User: A tryptophan flanked by arginine-bearing strands and loops marks this site on a bacterial PemK/MazF family toxin, from a type II toxin-antitoxin system.

The target is: MTTPTRGELWWCEHPDIGRRPVAVLSRDAAIRGRRLAIVAPCTTTVRGLPSEVRLHPGEDPVPRDCVVNLDSIEQVSIALLTDRLGRLSDDRLRALCAALAVAVDC

The starting nanobody is: QLQLVESGGGLVQAGGSMRLSCAASGTITADVMGWHRQAPGKQRELVARIHEERTYYDDSVKGRFTISRDNTKNTVYLQMNSLKVEDTAVYYCAALEDIDPELLIIRIYWGQGTQVTVSS

Structure prediction before any mutation:
């Protein structure tokens, strides 16, 4: 099983509900050691908040225009990360870091 | 209900080309379709996706693979050029159905998979 790494997008399984794209935020060593990842979900509900990062099909490995919602971070088992979608660009990763700082008031 | 049938896989030498096809049938029409692959011992990963005319490719295949769609036949294709040994995998056609569009919750329909083996 391939281990998710920071900056990747994955399908995250929610049993009995479906799958949802998530962005992997936590550092690689923590993921490997704990087999848990801190993730933020992608959602099509856009609120225009500075804690959101826009993603676009064609540029990003998402199937729909959406935002990564940094106000909704969670820790999940990597067993729920079932299919790798791809890696976000360095510009996206910088935007995710800035949005996370907003979400946690740093 | 959606059924996906892949065809076109097989054995090819490195540097060669191959074209995969995926025919979709059923009562649901998916607007997003794509190709994923699973190499031995690895997780399944996205290779290419198409929505209308908008395409996406994984960095590992950009410039070598082309996804296309024939809407009159409800068929998606993957043209694979300049094949490498590391492209060896089972290739799966995928189609996406929205379950909850606001939360971006989806169901993925998978084909049975077709083996692509690239020999050196």
């Amino acid at each position: 099983m391939t281990t998710p790494t920071r900056g990747e997008l994955w399908w995250c399984e929610h049993p009995d509900i479906g799958r949802r794209p998530v962005a992997v935020l936590s550092r690689d060593a923590a993921i490997r050691g704990r087999r848990l990842a801190i993730v933020a979900p992608c959602t099509t509900t856009v609120r225009g908040l500075p804690s959101e990062v826009r993603l676009h099909p064609g540029e990003d490995p998402v199937p729909r225009d959406c935002v990564v919602n940094l106000d909704s971070i969670e820790q999940v088992s990597i067993a729920l990360l079932t299919d790798r979608l791809g890696r976000l660009s360095d510009d996206r990763l910088r935007a995710l870091c800035a949005a996370l700082a907003v979400a946690v008031d740093c | 209900q959606l059924q996906l049938v892949e065809s076109g896989g097989g054995l090819v030498q490195a540097g060669g080309s191959m074209r995969l096809s995926c025919a979709a049938s059923g009562t649901i029409t998916a607007d997003v379709m794509g190709w994923h692959r699973q190499a031995p011992g690895k997780q399944r990963e996205l290779v290419a996706r198409i929505h209308e005319e908008r395409t996406y490719y994984d960095d590992s295949v950009k410039g070598r693979f082309t996804i296309s769609r024939d809407n009159t036949k409800n068929t998606v294709y993957l043209q694979m050029n300049s094949l490498k040994v590391e492209d060896t995998a089972v290739y799966y056609c995928a189609a996406l159905e929205d379950i909850d569009p606001e939360l971006l919750i989806i169901r993925i329909y998978w084909g049975q998979g077709t083996q692509v083996t690239v020999s050196s």

How do they meet?

Advisor: The binder's CDR3 covers that tryptophan, target Trp11, and reaches the target's Thr44 loop. CDR2 lies along the target loop from Pro57 to Asp65, while the framework meets target Asp83 and Arg84. Numbering is sequential along each chain. All structures and outcomes here are computed from models of the interface, not measured.

User: What does Arg54Tyr + Leu103Trp + Leu104Met do to the binder?

Advisor: Predicted binding is far weaker than at the start. Binder Arg54 originally pairs with target Asp65, Leu103's backbone bonds to target Arg20, and Leu104 nestles among target Pro21, Cys42 and Cys66. The mutant cannot be placed reliably, and no single swap can be blamed.

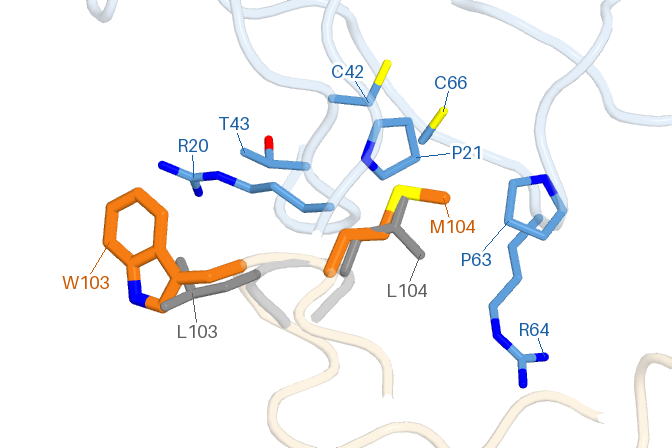
Leu104Met and Leu103Trp are shown near target Arg20, Pro21 and Cys42, with old side chains gray, new ones orange and target residues blue. Each close-up shows one of several predicted models, with close polar atoms joined by dashes; a bond that most other predictions lack is treated as absent in the text.

User: And His51Ile + Asp98Tyr + Glu102Ser?

Advisor: It scores far below the start, with no dependable pose. Binder His51 only grazes the target, and Glu102 bonds through its backbone to target Thr43, Thr44 and Thr45. Tyrosine cannot keep Asp98's salt bridge to target Arg64, which may contribute.

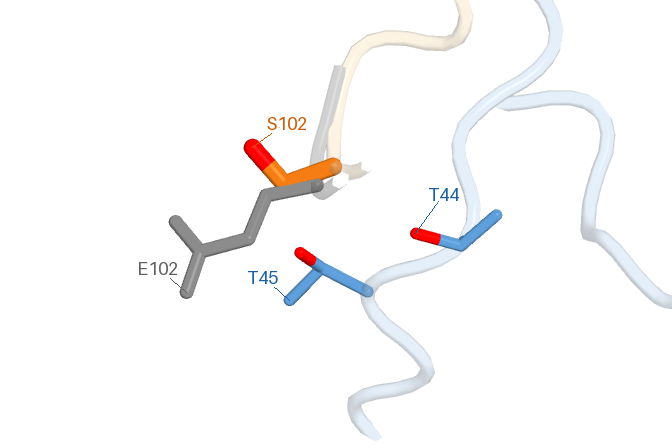
Glu102Ser is shown beside target Thr44 and Thr45.

User: What about Ile99Met alone?

Advisor: Predicted affinity falls sharply. This CDR3 isoleucine only brushes target Ile17, and the mutant's placement is uncertain, so the contacts do not explain the loss.

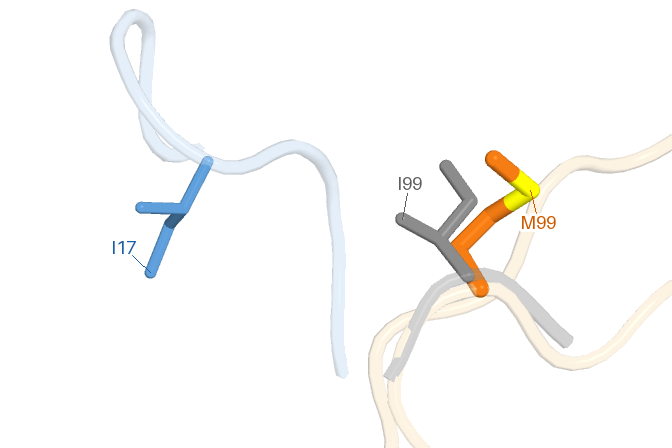
Ile99Met is shown next to target Ile17.

User: How does Tyr56Lys fare?

Advisor: It is predicted to impair binding severely. The CDR2 tyrosine rests against target Glu59, Asp60 and Pro61. Lysine might seem suited to those acids, yet no reliable pose emerges, suggesting that the ring's broad surface matters more than opposite charge.

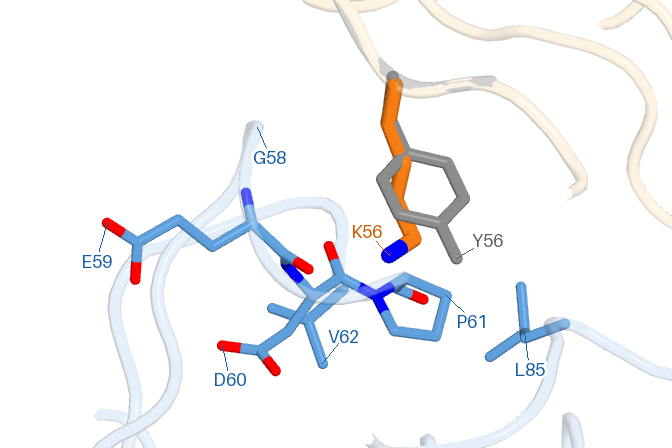
Tyr56Lys is laid onto the earlier design's pose, by target Glu59, Asp60 and Pro61.

User: And Val32Leu, in CDR1?

Advisor: Predicted binding is much weaker. Valine sits at the edge of contact with target Pro63 and Arg64. Leucine may be too bulky, though without a trustworthy pose that is conjecture.

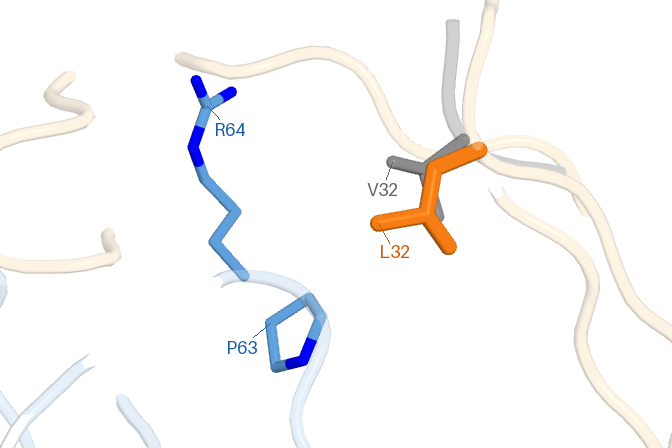
Val32Leu is shown near target Pro63 and Arg64.

User: What happens with Asp31Asn + Pro101Val + Leu104Gly?

Advisor: The mutant scores far below the start and has no settled placement. Asparagine removes the charge that pairs with target Arg64, valine may loosen the backbone that bonds to target Thr44, and glycine deletes the side chain lying against target Pro21 and Cys42. Any of these could matter.

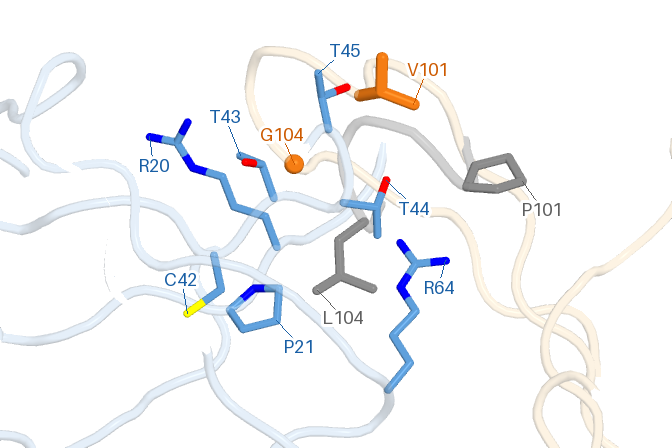
Leu104Gly and Pro101Val are shown with target Pro21, Cys42 and Thr44.

User: And Thr55Asn + Glu102Tyr + Ile108Phe?

Advisor: Together they are predicted to be very harmful. In the starting binder, Thr55 skims target Gly58, Glu102's backbone holds the target's threonines, and Ile108 leans on target Trp11 and Arg19. Two new rings might crowd CDR3, but the model is too uncertain to tell.

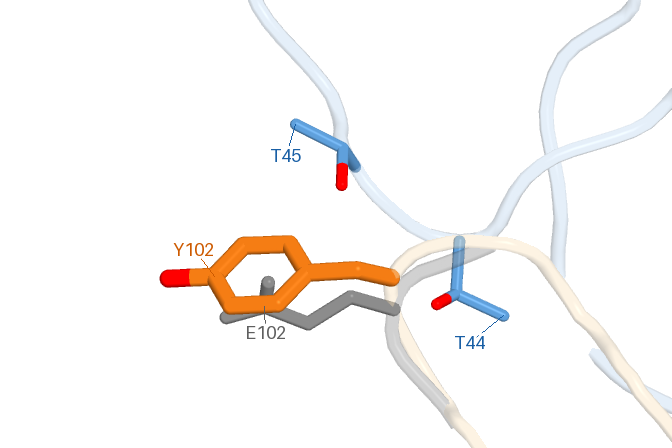
Glu102Tyr is shown beside target Thr44 and Thr45.

User: What does Leu104Val do by itself?

Advisor: Predicted affinity drops steeply, and no credible pose remains. Leucine fills a niche formed by target Pro21, Cys42, Thr44, Arg64 and Cys66. Valine is also hydrophobic, but shorter and branched nearer the backbone, so reach and shape probably count.

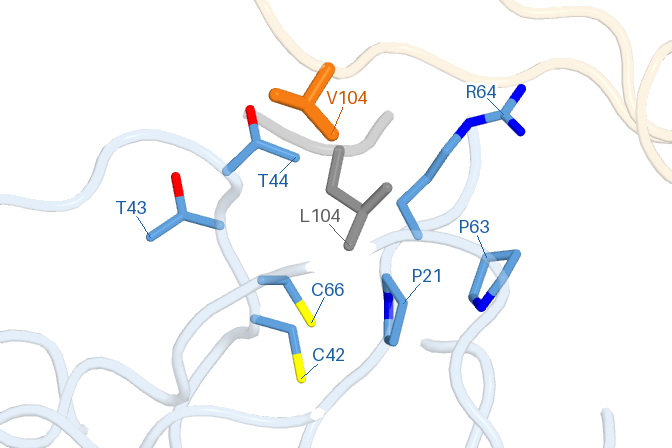
Leu104Val is laid onto the earlier design's pose, among target Pro21, Cys42 and Cys66.

User: How about Tyr56Arg + Ile106Val + Ile108Leu?

Advisor: This scores far below the start. Both CDR3 swaps preserve their contacts with target Trp11 and Arg19. The new arginine still touches target Asp60 and Pro61 but loses Glu59, and binder Gln43 leaves target Met1. Losing the tyrosine ring is a plausible cause, given Tyr56Lys.

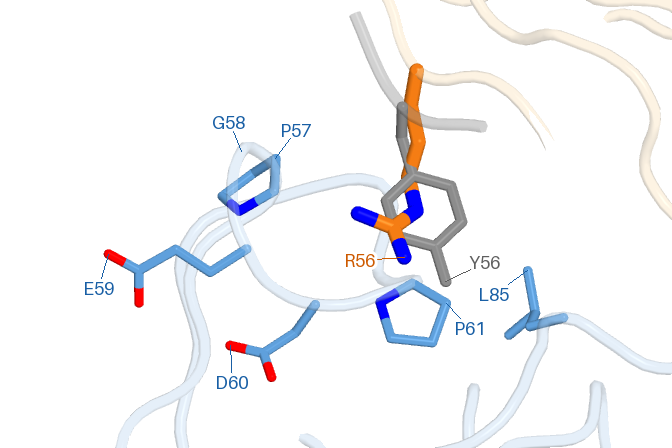
Tyr56Arg is shown along the target loop from Pro57 to Pro61.

User: And Val32Thr?

Advisor: It is predicted to impair binding greatly. Threonine gains a hydrogen bond to target Arg64, and some packing appears nearby, but binder Asp31 loses its salt bridge to that arginine and binder Gln43 loses target Met1. A new hydrogen bond need not be a net gain. Taken with Val32Leu, this suggests a preference for something small and nonpolar.

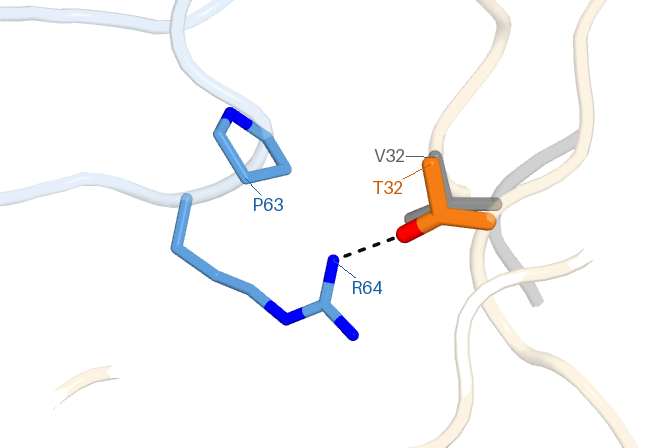
Val32Thr is shown near target Pro63 and Arg64.

User: What about Arg49Gln + Glu102Asp + Leu103Gln?

Advisor: Predicted binding is stronger, making this the best design so far, and all three swaps carry forward. Binder Gln103 keeps the backbone bond to target Arg20 and adds one from its side chain, which leucine cannot do. Binder Asp102 retains the bonds to the threonines. Binder Gln49 gives up the bond to target Asp60 but keeps Val62 and Pro63, and binder Val32 settles against that proline. The added Arg20 bond may explain the gain, but no swap is isolated.

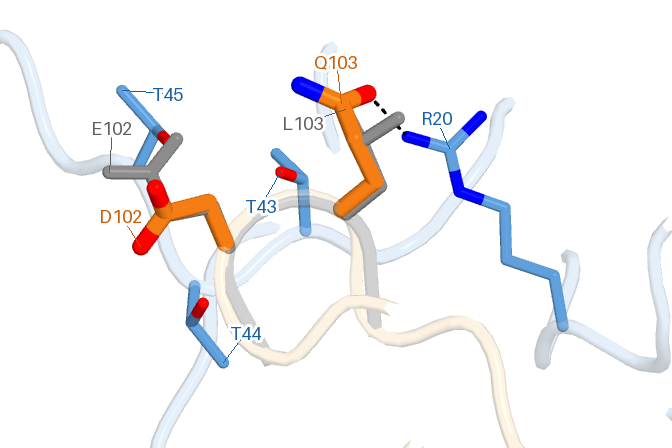
Glu102Asp and Leu103Gln are shown with target Arg20, Thr43, Thr44 and Thr45.

User: From there, what does Tyr56Leu + Leu96Met + Asp102Tyr do?

Advisor: It scores far below the best design so far and cannot be positioned with confidence. It replaces the ring lying along target Gly58 to Pro61, the leucine spanning target Trp11 and Pro63, and the aspartate beside the threonines. Their effects cannot be separated.

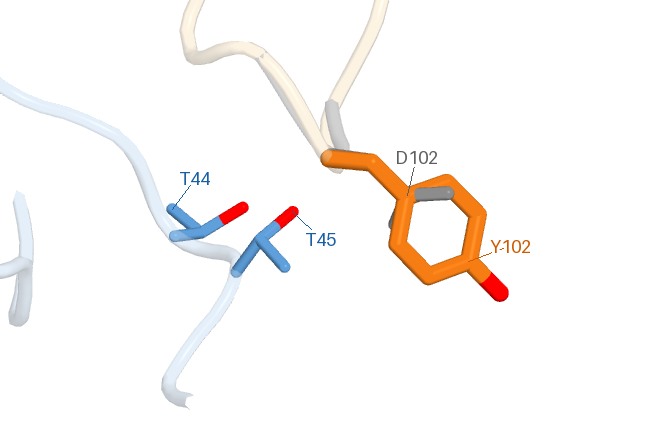
Asp102Tyr is shown beside target Thr44 and Thr45.

User: And Ile106Val alone?

Advisor: Predicted affinity rises, so this swap joins the best design so far. Valine, one carbon smaller, keeps the packing against target Trp11 and the backbone pairing with target Arg19, while binder Leu104 loses touch with target Arg64. These contacts do not explain the gain. Evidently, a low-scoring combination such as Tyr56Arg + Ile106Val + Ile108Leu can contain a swap that helps in another setting.

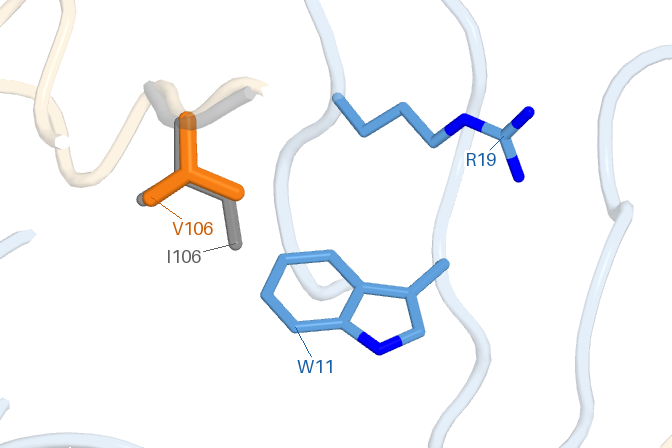
Ile106Val is shown with target Trp11 and Arg19.

User: How does Val32Leu + Arg54Asn + Asp58Lys fare?

Advisor: Predicted binding is far weaker than for the best design so far. Leucine still meets target Pro63, but asparagine loses target Pro57 and the salt bridge to Asp65. In the framework, lysine replaces a salt bridge to target Arg84 with a like charge. Binder Gln49 and Tyr56 also lose some packing. The broken charge pairs probably hurt, although Val32Leu alone already scores poorly.

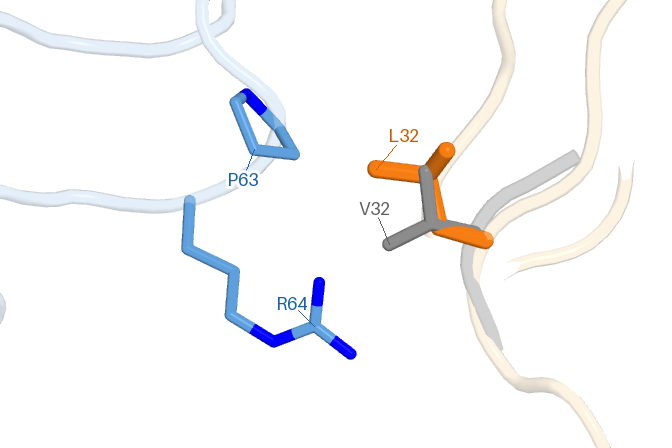
Val32Leu is shown beside target Pro63 and Arg64.

User: What about Ile105Tyr?

Advisor: It is predicted to be harmless, scoring about the same, and is not carried forward. Isoleucine lies against target Ile17, Gly18 and Arg20. Tyrosine also reaches target His14 and Arg19 and hydrogen-bonds to Arg20, but binder Asp102 loses its bond to target Thr43. The changes may cancel.

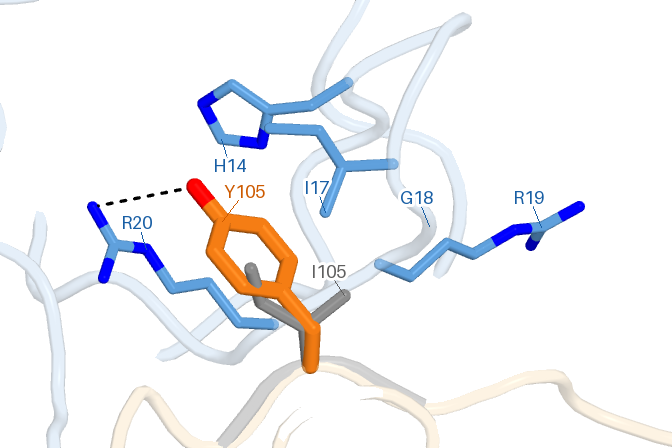
Ile105Tyr is shown among target His14, Ile17, Gly18, Arg19 and Arg20.

User: And Ile99Leu + Asp102Glu + Gln103Gly?

Advisor: Predicted affinity falls a long way. Binder position 99 stays marginal, while Glu102 keeps target Thr44 but loses Thr43 and Thr45. Glycine retains only the backbone bond to target Arg20. Since glutamate holds those threonines in the starting design, the cause may lie in glycine's flexibility or the change at 99.

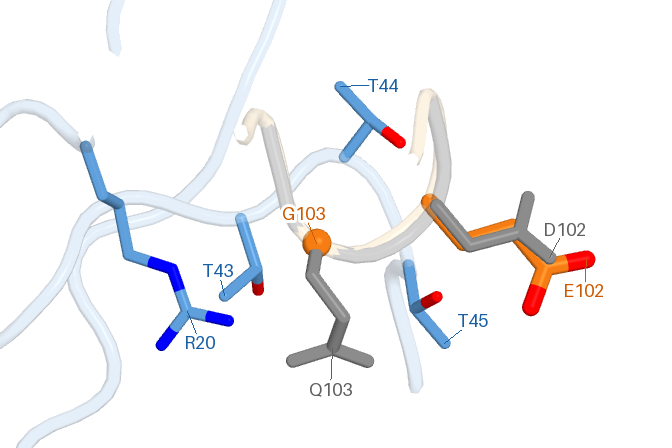
Asp102Glu and Gln103Gly are shown with target Arg20, Thr43, Thr44 and Thr45.

User: Which design is best overall?

Advisor: The one carrying Arg49Gln + Glu102Asp + Leu103Gln + Ile106Val. Its interface is confidently modelled, and its predicted binding is far stronger than the start's.

Its sequence is: QLQLVESGGGLVQAGGSMRLSCAASGTITADVMGWHRQAPGKQRELVAQIHEERTYYDDSVKGRFTISRDNTKNTVYLQMNSLKVEDTAVYYCAALEDIDPDQLIVRIYWGQGTQVTVSS

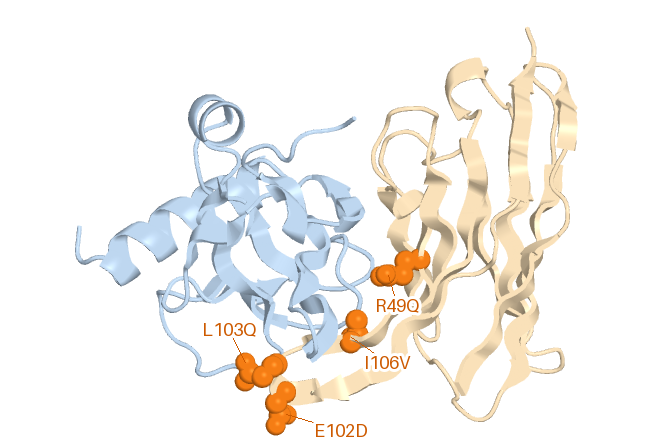
The whole complex is shown with the target pale blue, the binder pale orange and side chains that differ from the start as orange spheres.

User: So what does this target want from a binder?

Advisor: The predictions favor closely fitted hydrophobic side chains in CDR3: leucine at 104 against target Pro21 and Cys42, and valine at 106, alongside Leu96 and Ile108, over target Trp11. Binder position 105 accepts isoleucine or tyrosine. Backbone bonds tie this loop to target Arg19 and the threonines, and binder Gln49, Asp102 and Gln103 are favored as a set.

Elsewhere, they favor tyrosine at binder position 56 and intact charge pairs: binder Arg54 with target Asp65, binder Asp98 with target Arg64, binder Arg44 with target Asp83, and binder Glu45 and Asp58 with target Arg84. They argue against shortening Leu104, removing the Tyr56 ring and, less directly, placing a positive charge beside target Arg84. Light contact is no license to swap either, since even modest changes at binder Val32 and Ile99 are predicted to be very harmful.